A nanobody against the bacterial transcriptional regulator MntR

The starting design was a 112-residue nanobody, modelled with its CDRs and part of its framework against a largely helical face of MntR. All structures and binding outcomes here were computed by a predictive model, and none was measured experimentally.

MntR sequence: MRIQHSKEDYLEAILILSEKNPRVRSVDVAEFLSYSKPSISRAITLLQEDGFIELDVNKHILLTKEGKKIASKVYEKHTFFREMLEQAGVDKDTAAADACRIEHAISNKSFDKLKAAYNKNHTAPGGK

Starting nanobody: EVQLVESGGGLVQAGGSLRLSCVASGIDSDIYIMAWYRQPPGNERDWVATIRNFGTDYADSVKGRFTVSRDNAKNTLYLQMNSLEPEDTATYYCWDFMEDIWGQGTLVTVSS

Folding the sequences together gives this model.
């Protein structure tokens, strides 16, 4: 399974950490994901090259606008699938793990259609 | 282009309530992530709450007392603060994560 090392996992983690702390370092991401430092270092380099993150002078990780768009979408997918699985009776740990697998496998186009169809057949609390 | 303006701060007795507002202009995205931060006197800025188009989250210190919400028609973010404590005294800032823009802040003082 490659989802632990996918660019999307890293971007999502950076987004979650960044929402609560503007000074996100690579060690914070490694700790959050329980990944090794060599894996994080490689991922940071690749994400920089792809234009999804930048490093400031203090080596803090900053999502670019494109990185924020990708990370936000992945996080929305995760939340949707985790909650759907929990509502179906899946335990929280299994729901989170399976949501993580699904969020990386589904295209944005398919997800948007699935979400619209699901919400049409199910009343979500608060709607949006 | 994007601007955030907070209001609603003031002096309140412990146990009281306040509602802060943050009016956003220039934001035109279906995806939003907005947050409240606070900076107690002489301290660093601390995260309080986040609202996204798909959920909310709160710092442990404010759970059950504070509620973040958004009025999409008015492009306004709210922070309802109940059961205020002197430790809640701070300048409260609204933040738009997607554009990385901060408001000017609004001062909340909670007296014993």
């Amino acid at each position: 399974m490659r989802i632990q090392h996918s660019k999307e996992d890293y971007l999502e983690a950076i987004l979650i950490l960044s929402e609560k702390n503007p000074r996100v370092r690579s060690v914070d991401v490694a700790e959050f994901l329980s990944y090794s430092k060599p894996s994080i270092s490689r991922a940071i380099t690749l994400l920089q090259e792809d234009g999804f993150i930048e490093l400031d002078v203090n080596k803090h990780i900053l999502l670019t606008k494109e990185g924020k768009k990708i990370a936000s979408k992945v996080y929305e997918k995760h939340t949707f699938f985790r909650e759907m699985l929990e509502q179906a009776g899946v335990d929280k740990d299994t729901a989170a793990a399976d949501a993580c697998r699904i969020e990386h496998a589904i295209s944005n186009k398919s997800f948007d259609k699935l979400k619209a169809a699901y919400n049409k057949n199910h009343t979500a609390p608060g709607g949006k | 282009e994007v601007q955030l303006v907070e209001s609603g701060g003031g002096l309140v007795q412990a146990g009281g309530s306040l509602r802060l507002s943050c009016v956003a202009s220039g934001i035109d995205s279906d995806i939003y992530i907005m947050a409240w931060y606070r900076q107690p006197p002489g301290n660093e800025r601390d995260w309080v709450a986040t609202i996204r188009n798909f959920g909310t989250d709160y710092a442990d210190s404010v759970k059950g007392r504070f509620t973040v919400s958004r009025d999409n028609a008015k492009n306004t973010l709210y922070l309802q603060m109940n059961s205020l404590e002197p430790e809640d005294t701070a300048t409260y800032y609204c933040w738009d994560f997607m554009e990385d823009i901060w408001g000017q802040g609004t001062l909340v003082t909670v007296s014993s």

Residues are numbered sequentially along each chain, not by an antibody scheme. Around MntR's E19, the binder's R52 formed a salt bridge, I33 and W95 lay alongside, and Y37 hydrogen-bonded to the backbone. Binder W47 and D57 met the target's K20. CDR2 placed F54 on target Y75, E76 and T79, while CDR3 set F97 among L15, S18, L63 and K68. Each trial changed the incumbent, the best design so far, and was compared with it. All changes were in the binder.

Trial 1 made I33→D/R52→S, in CDR1 and CDR2, and predicted affinity fell sharply. I33 had covered target L15 and E19, and R52 had paired with E19. The model could not place the variant reliably. Removing a positive charge and adding a negative one beside that glutamate probably made the surfaces repel.

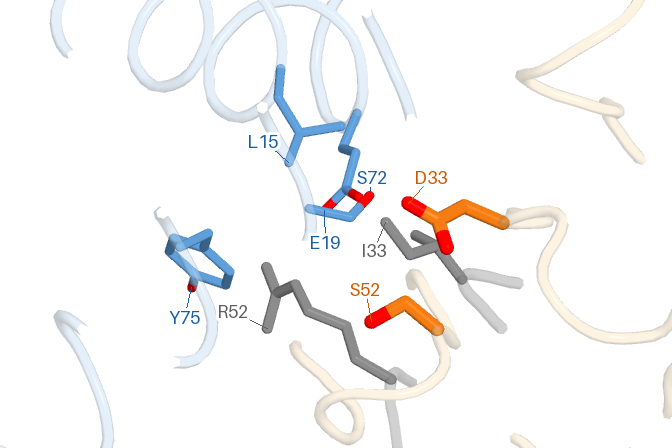
I33→D/R52→S near target L15, E19 and Y75, with old side chains gray, new ones orange and target residues blue. In every panel, a dashed line is a polar contact in that particular model; the discussion ignores those that don't recur across predictions.

With M98→F/E99→D in CDR3, trial 2 came out behind in the prediction. M98 had rested on target K68 and hydrogen-bonded to it through its backbone, while E99 paired with K65. The new pose was uncertain, so either the rigid ring or the shorter acid could have been responsible.

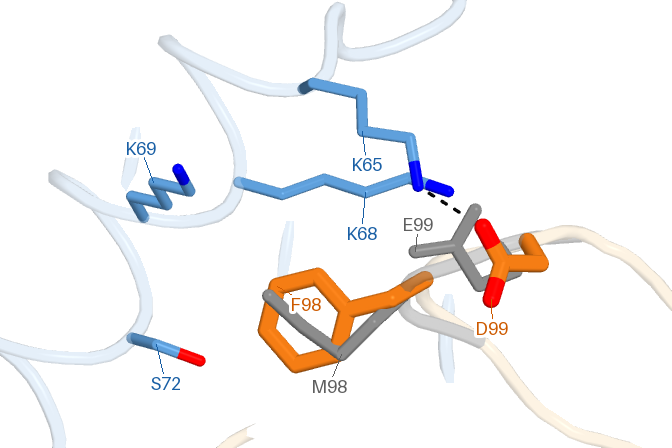
M98→F/E99→D beside target K65, K68 and K69.

Trial 3, D57→I/F97→V, ranked far worse and gave no dependable pose. Isoleucine could not keep D57's salt bridge to target K20, and valine was presumably too small for the space the ring had filled between L15 and K68.

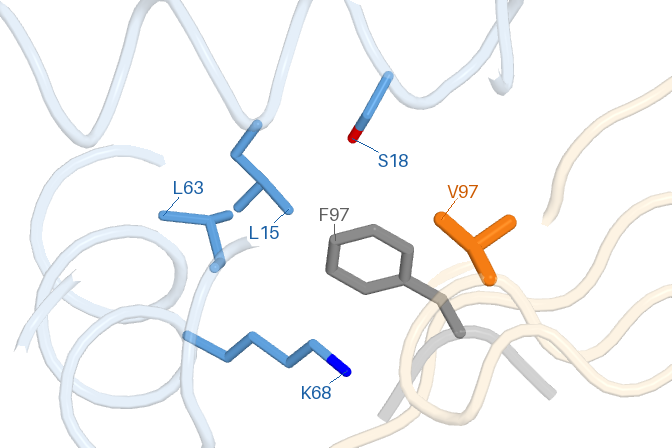
F97→V among target L15, S18, L63 and K68.

Trial 4 tried F54→P/F97→W, and computed binding dropped steeply. The complex was too uncertain to read. Proline took away the ring lying on target Y75 and may have bent CDR2, while tryptophan may have crowded the site by L15.

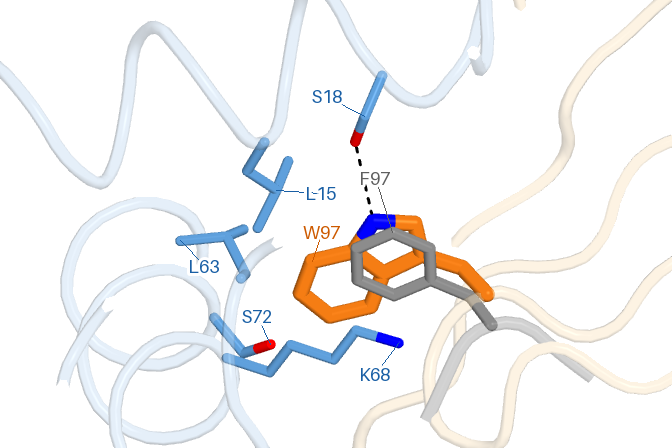
F97→W among target L15, S18, L63 and K68.

In trial 5, G55→S/F97→Y raised predicted affinity greatly, and the variant became the incumbent. Y97 kept the contacts with target L15, S18 and K68, exchanged L63 for E19, and added a hydrogen bond to S18. Tyrosine likely suited this partly polar site by offering the same ring with a hydroxyl. In CDR2, S55 grazed T79, where glycine had made no lasting contact, and it may have shared in the gain.

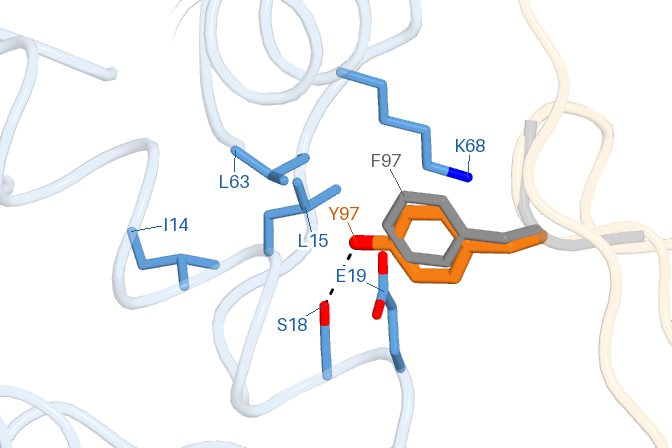
F97→Y with target L15, S18, E19 and K68.

Trial 6 brought N53→S/F54→R to CDR2 and was much less likely to bind, by the model. N53 had only brushed target E76, whereas F54 had covered Y75, E76 and T79. The new placement was unreliable, but trading that flat ring for a flexible, charged chain seemed the likelier cause.

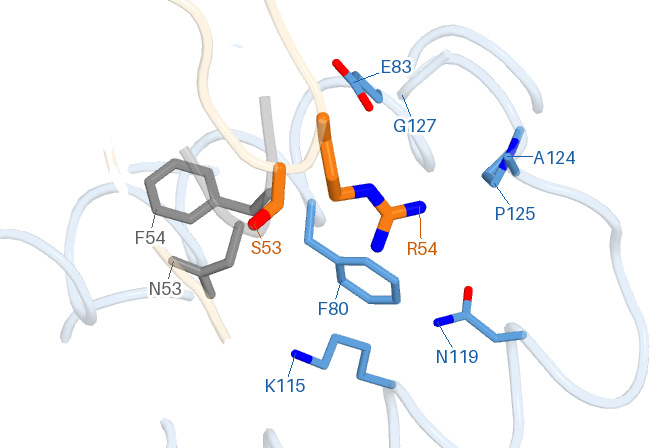
N53→S/F54→R with target F80, E83 and K115.

S55→Y/E99→Y, in trial 7, fell far behind in the prediction, with no settled pose. One tyrosine removed the charge that paired with target K65. The other added bulk near T79, where only small residues had sat, and may not have fitted.

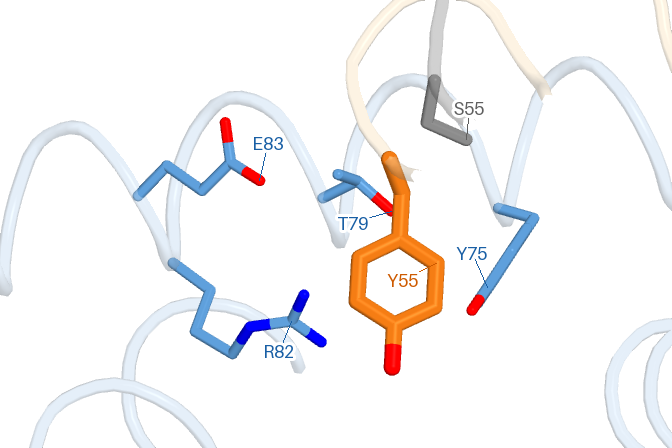
S55→Y near target Y75, T79, R82 and E83.

Trial 8 combined I33→F with D100→H in CDR3 and ranked much worse. The model found no clear arrangement. Phenylalanine may have been too large for I33's place against target L15 and E19, and histidine removed a negative charge lying loosely near K68.

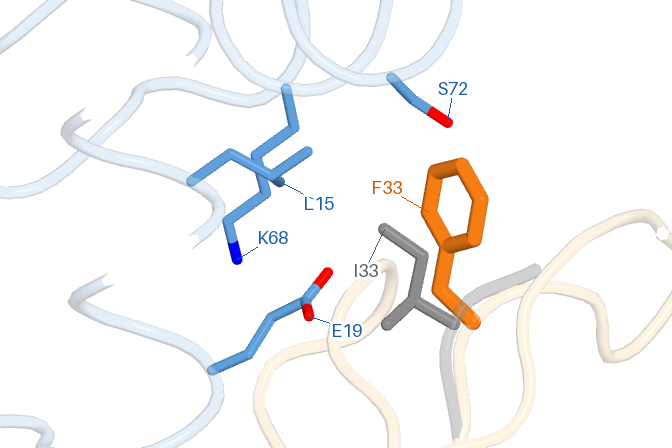
I33→F laid onto the earlier design's pose, by target L15 and E19.

For I33→L/W95→F in trial 9, computed binding again went down heavily. Both original residues had lain against target E19, and the variant's pose was doubtful. Since both replacements were still hydrophobic, the loss suggested that exact shape mattered at one or both positions.

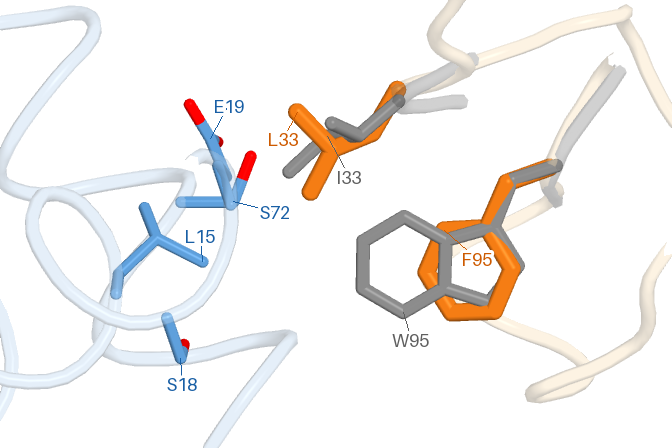
I33→L/W95→F laid onto the earlier design's pose, by target L15, S18 and E19.

Trial 10, N53→S/D57→R, produced a large decrease in predicted affinity and no trustworthy complex. Arginine put a positive charge where D57 had paired with target K20, making repulsion plausible. However, N53→S had also been in trial 6 and could have contributed both times.

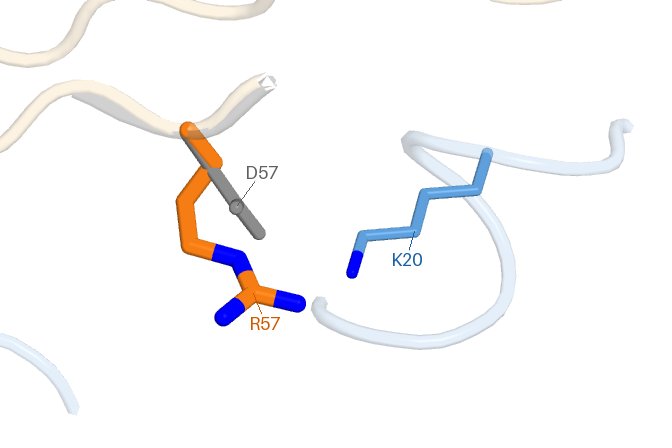
D57→R laid onto the earlier design's pose, with target K20.

Trial 11 made F54→W/E99→D, came out ahead in the prediction and became the incumbent. W54 retained target Y75, E76 and T79, reached S72, and formed a backbone hydrogen bond with G127. The broader ring probably covered this helix more fully. D99 kept the salt bridge to K65, and binder Y37 gained contact with K20. Aspartate could therefore be accommodated, which cast suspicion on M98→F in trial 2.

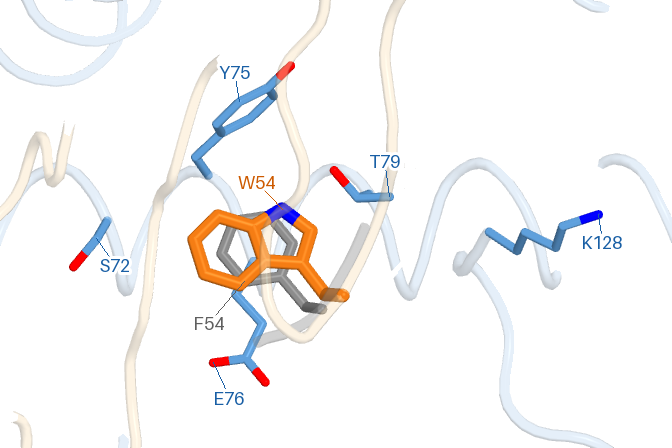
F54→W against target S72, Y75, E76 and T79.

With R52→G/S55→D in trial 12, the design ranked far worse and could not be positioned with confidence. Glycine gave up both the bridge to target E19 and the contact with Y75. Aspartate added charge by T79, on a helix that already carried acidic residues.

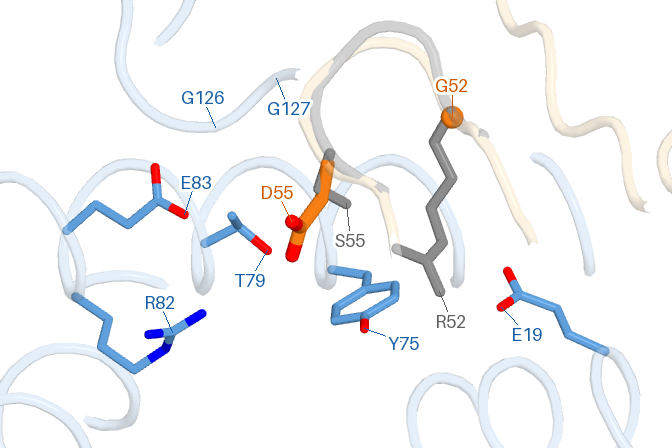
R52→G/S55→D laid onto the earlier design's pose, near target E19, Y75 and T79.

Trial 13 paired I31→V in CDR1 with R52→M, and computed binding went down. V31 sat more closely on target S72, and M52 lay on Y75 and E76, but the E19 salt bridge was gone. Binder N53 gained a hydrogen bond to E76 and W54 reached F80 and K115, while Y37 lost its hold on K20 and N21. Methionine apparently replaced arginine's nonpolar stem, but the new contacts did not make up for what was lost.

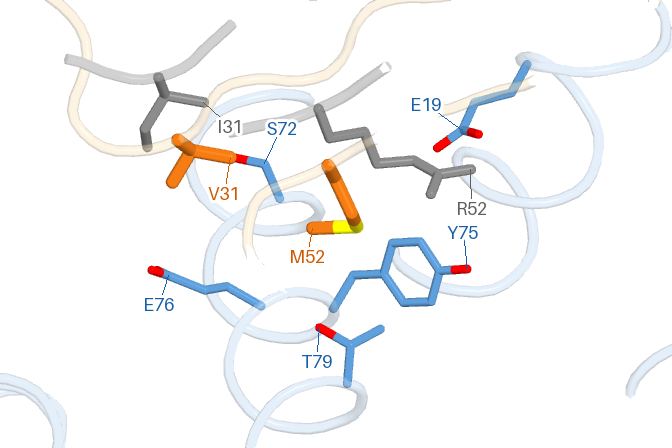
I31→V/R52→M with target E19, S72, Y75 and E76.

Trial 14 introduced T50→R/Y97→D and was far less likely to bind, by the model. No reliable pose emerged. Aspartate stripped the ring from target L15 and placed an acid near E19. In CDR2, T50 had only skimmed E19, and although arginine offered a complementary charge, it may have lacked room.

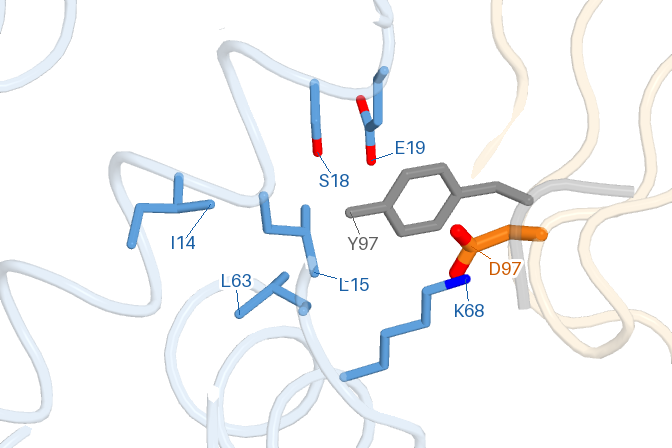
Y97→D laid onto the earlier design's pose, among target L15, S18, E19 and K68.

In trial 15, W54→F/M98→F decreased predicted affinity. F54 no longer reached target S72 or G127, and binder I33 lost L15. F98 did make a backbone hydrogen bond to K68 and touch K69, which binder I31 also reached. The result fitted a preference for tryptophan at 54, methionine at 98, or both.

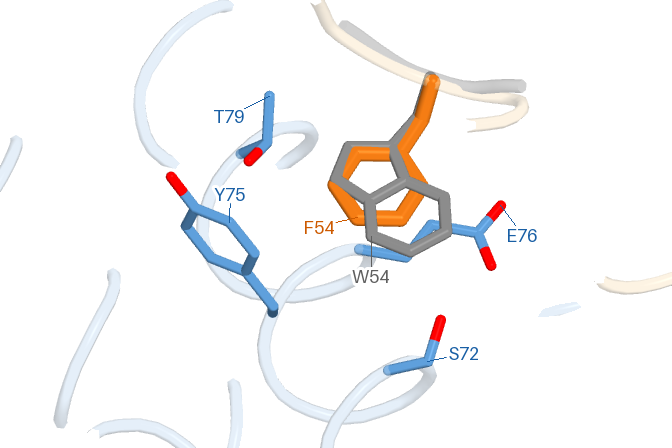
W54→F against target S72, Y75, E76 and T79.

Trial 16, M34→L/N53→T, ranked better and took over as the incumbent. Neither residue at 34, in CDR1, made steady contact with MntR, and position 53 merely exchanged a light touch on target E76 for one on K128. These contacts did not explain the gain. W54 acquired a hydrogen bond to T79, so the changes may have acted indirectly by adjusting the loops.

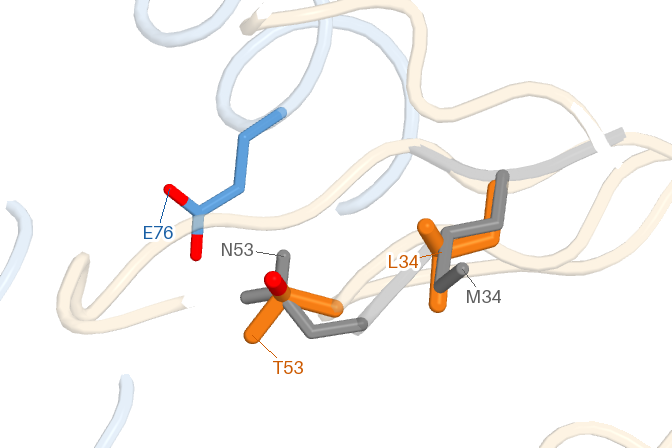
M34→L/N53→T with target E76.

R52→L/M98→Q, in trial 17, came out far behind in the prediction, and its pose was unresolved. Leucine could make neither R52's salt bridge to target E19 nor its hydrogen bond to Y75. Glutamine put a polar amide where methionine had lain along K68 and S72.

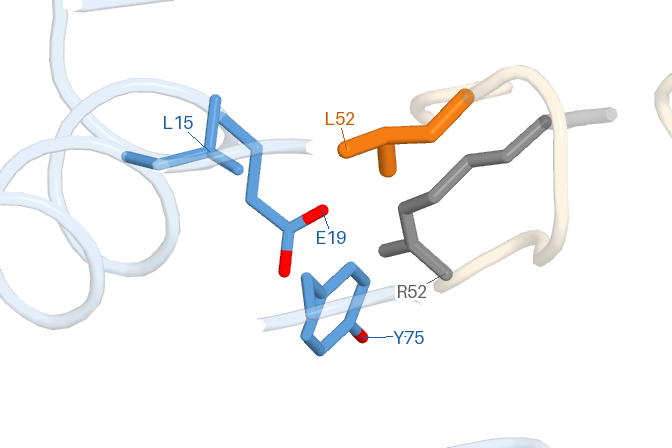
R52→L near target L15, E19 and Y75.

Trial 18 made Y97→N/D100→L, and computed binding fell a long way, again without a credible pose. Asparagine could still offer hydrogen bonds but lacked the ring that spanned target L15, S18, E19 and K68. Leucine also removed the acid near K68.

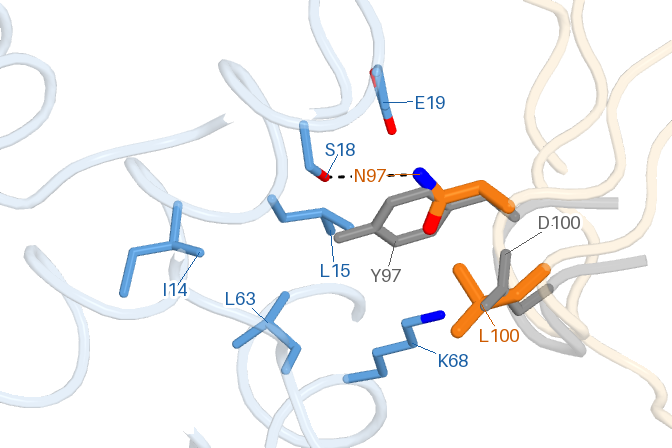
Y97→N/D100→L laid onto the earlier design's pose, with target L15, S18, E19 and K68.

The best design was that of trial 16, carrying M34→L/N53→T/F54→W/G55→S/F97→Y/E99→D. It ranked far better than the start, and the model was confident of its interface.

Final nanobody: EVQLVESGGGLVQAGGSLRLSCVASGIDSDIYILAWYRQPPGNERDWVATIRTWSTDYADSVKGRFTVSRDNAKNTLYLQMNSLEPEDTATYYCWDYMDDIWGQGTLVTVSS

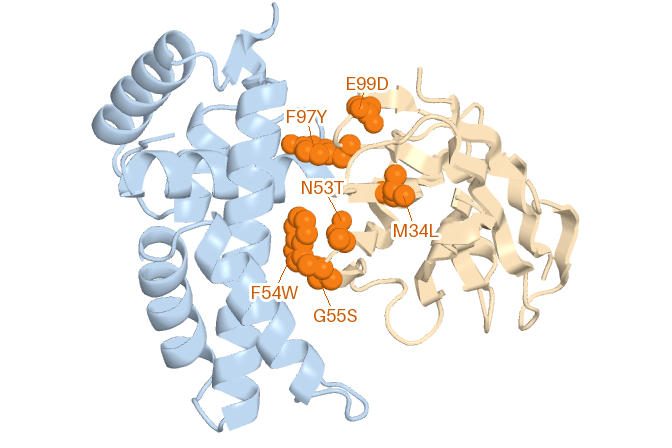
The final complex, with MntR pale blue, the binder pale orange and side chains that differ from the start as orange spheres.

Because changes came in pairs, the preference at any one position remained an inference. The predictions favored two aromatic anchors on the binder: tyrosine at 97, lying between target L15 and K68 and hydrogen-bonding to S18, and tryptophan at 54, across S72, Y75, E76 and T79. They also favored complementary charges, with binder R52 on target E19 and D57 on K20. The binder's I33 and W95 flanked E19, and its flexible M98 lay along K68 and S72. Its framework contributed too, with Y37 bonding to the target backbone from E19 to N21, W47 resting on K20 and E44 pairing with R23.

By the model, the things to avoid were removing the charge at binder positions 52 or 57, giving up the rings at 54 or 97, reshaping I33, and putting a bulky or acidic residue at 55. Every variant that did one of these ranked worse.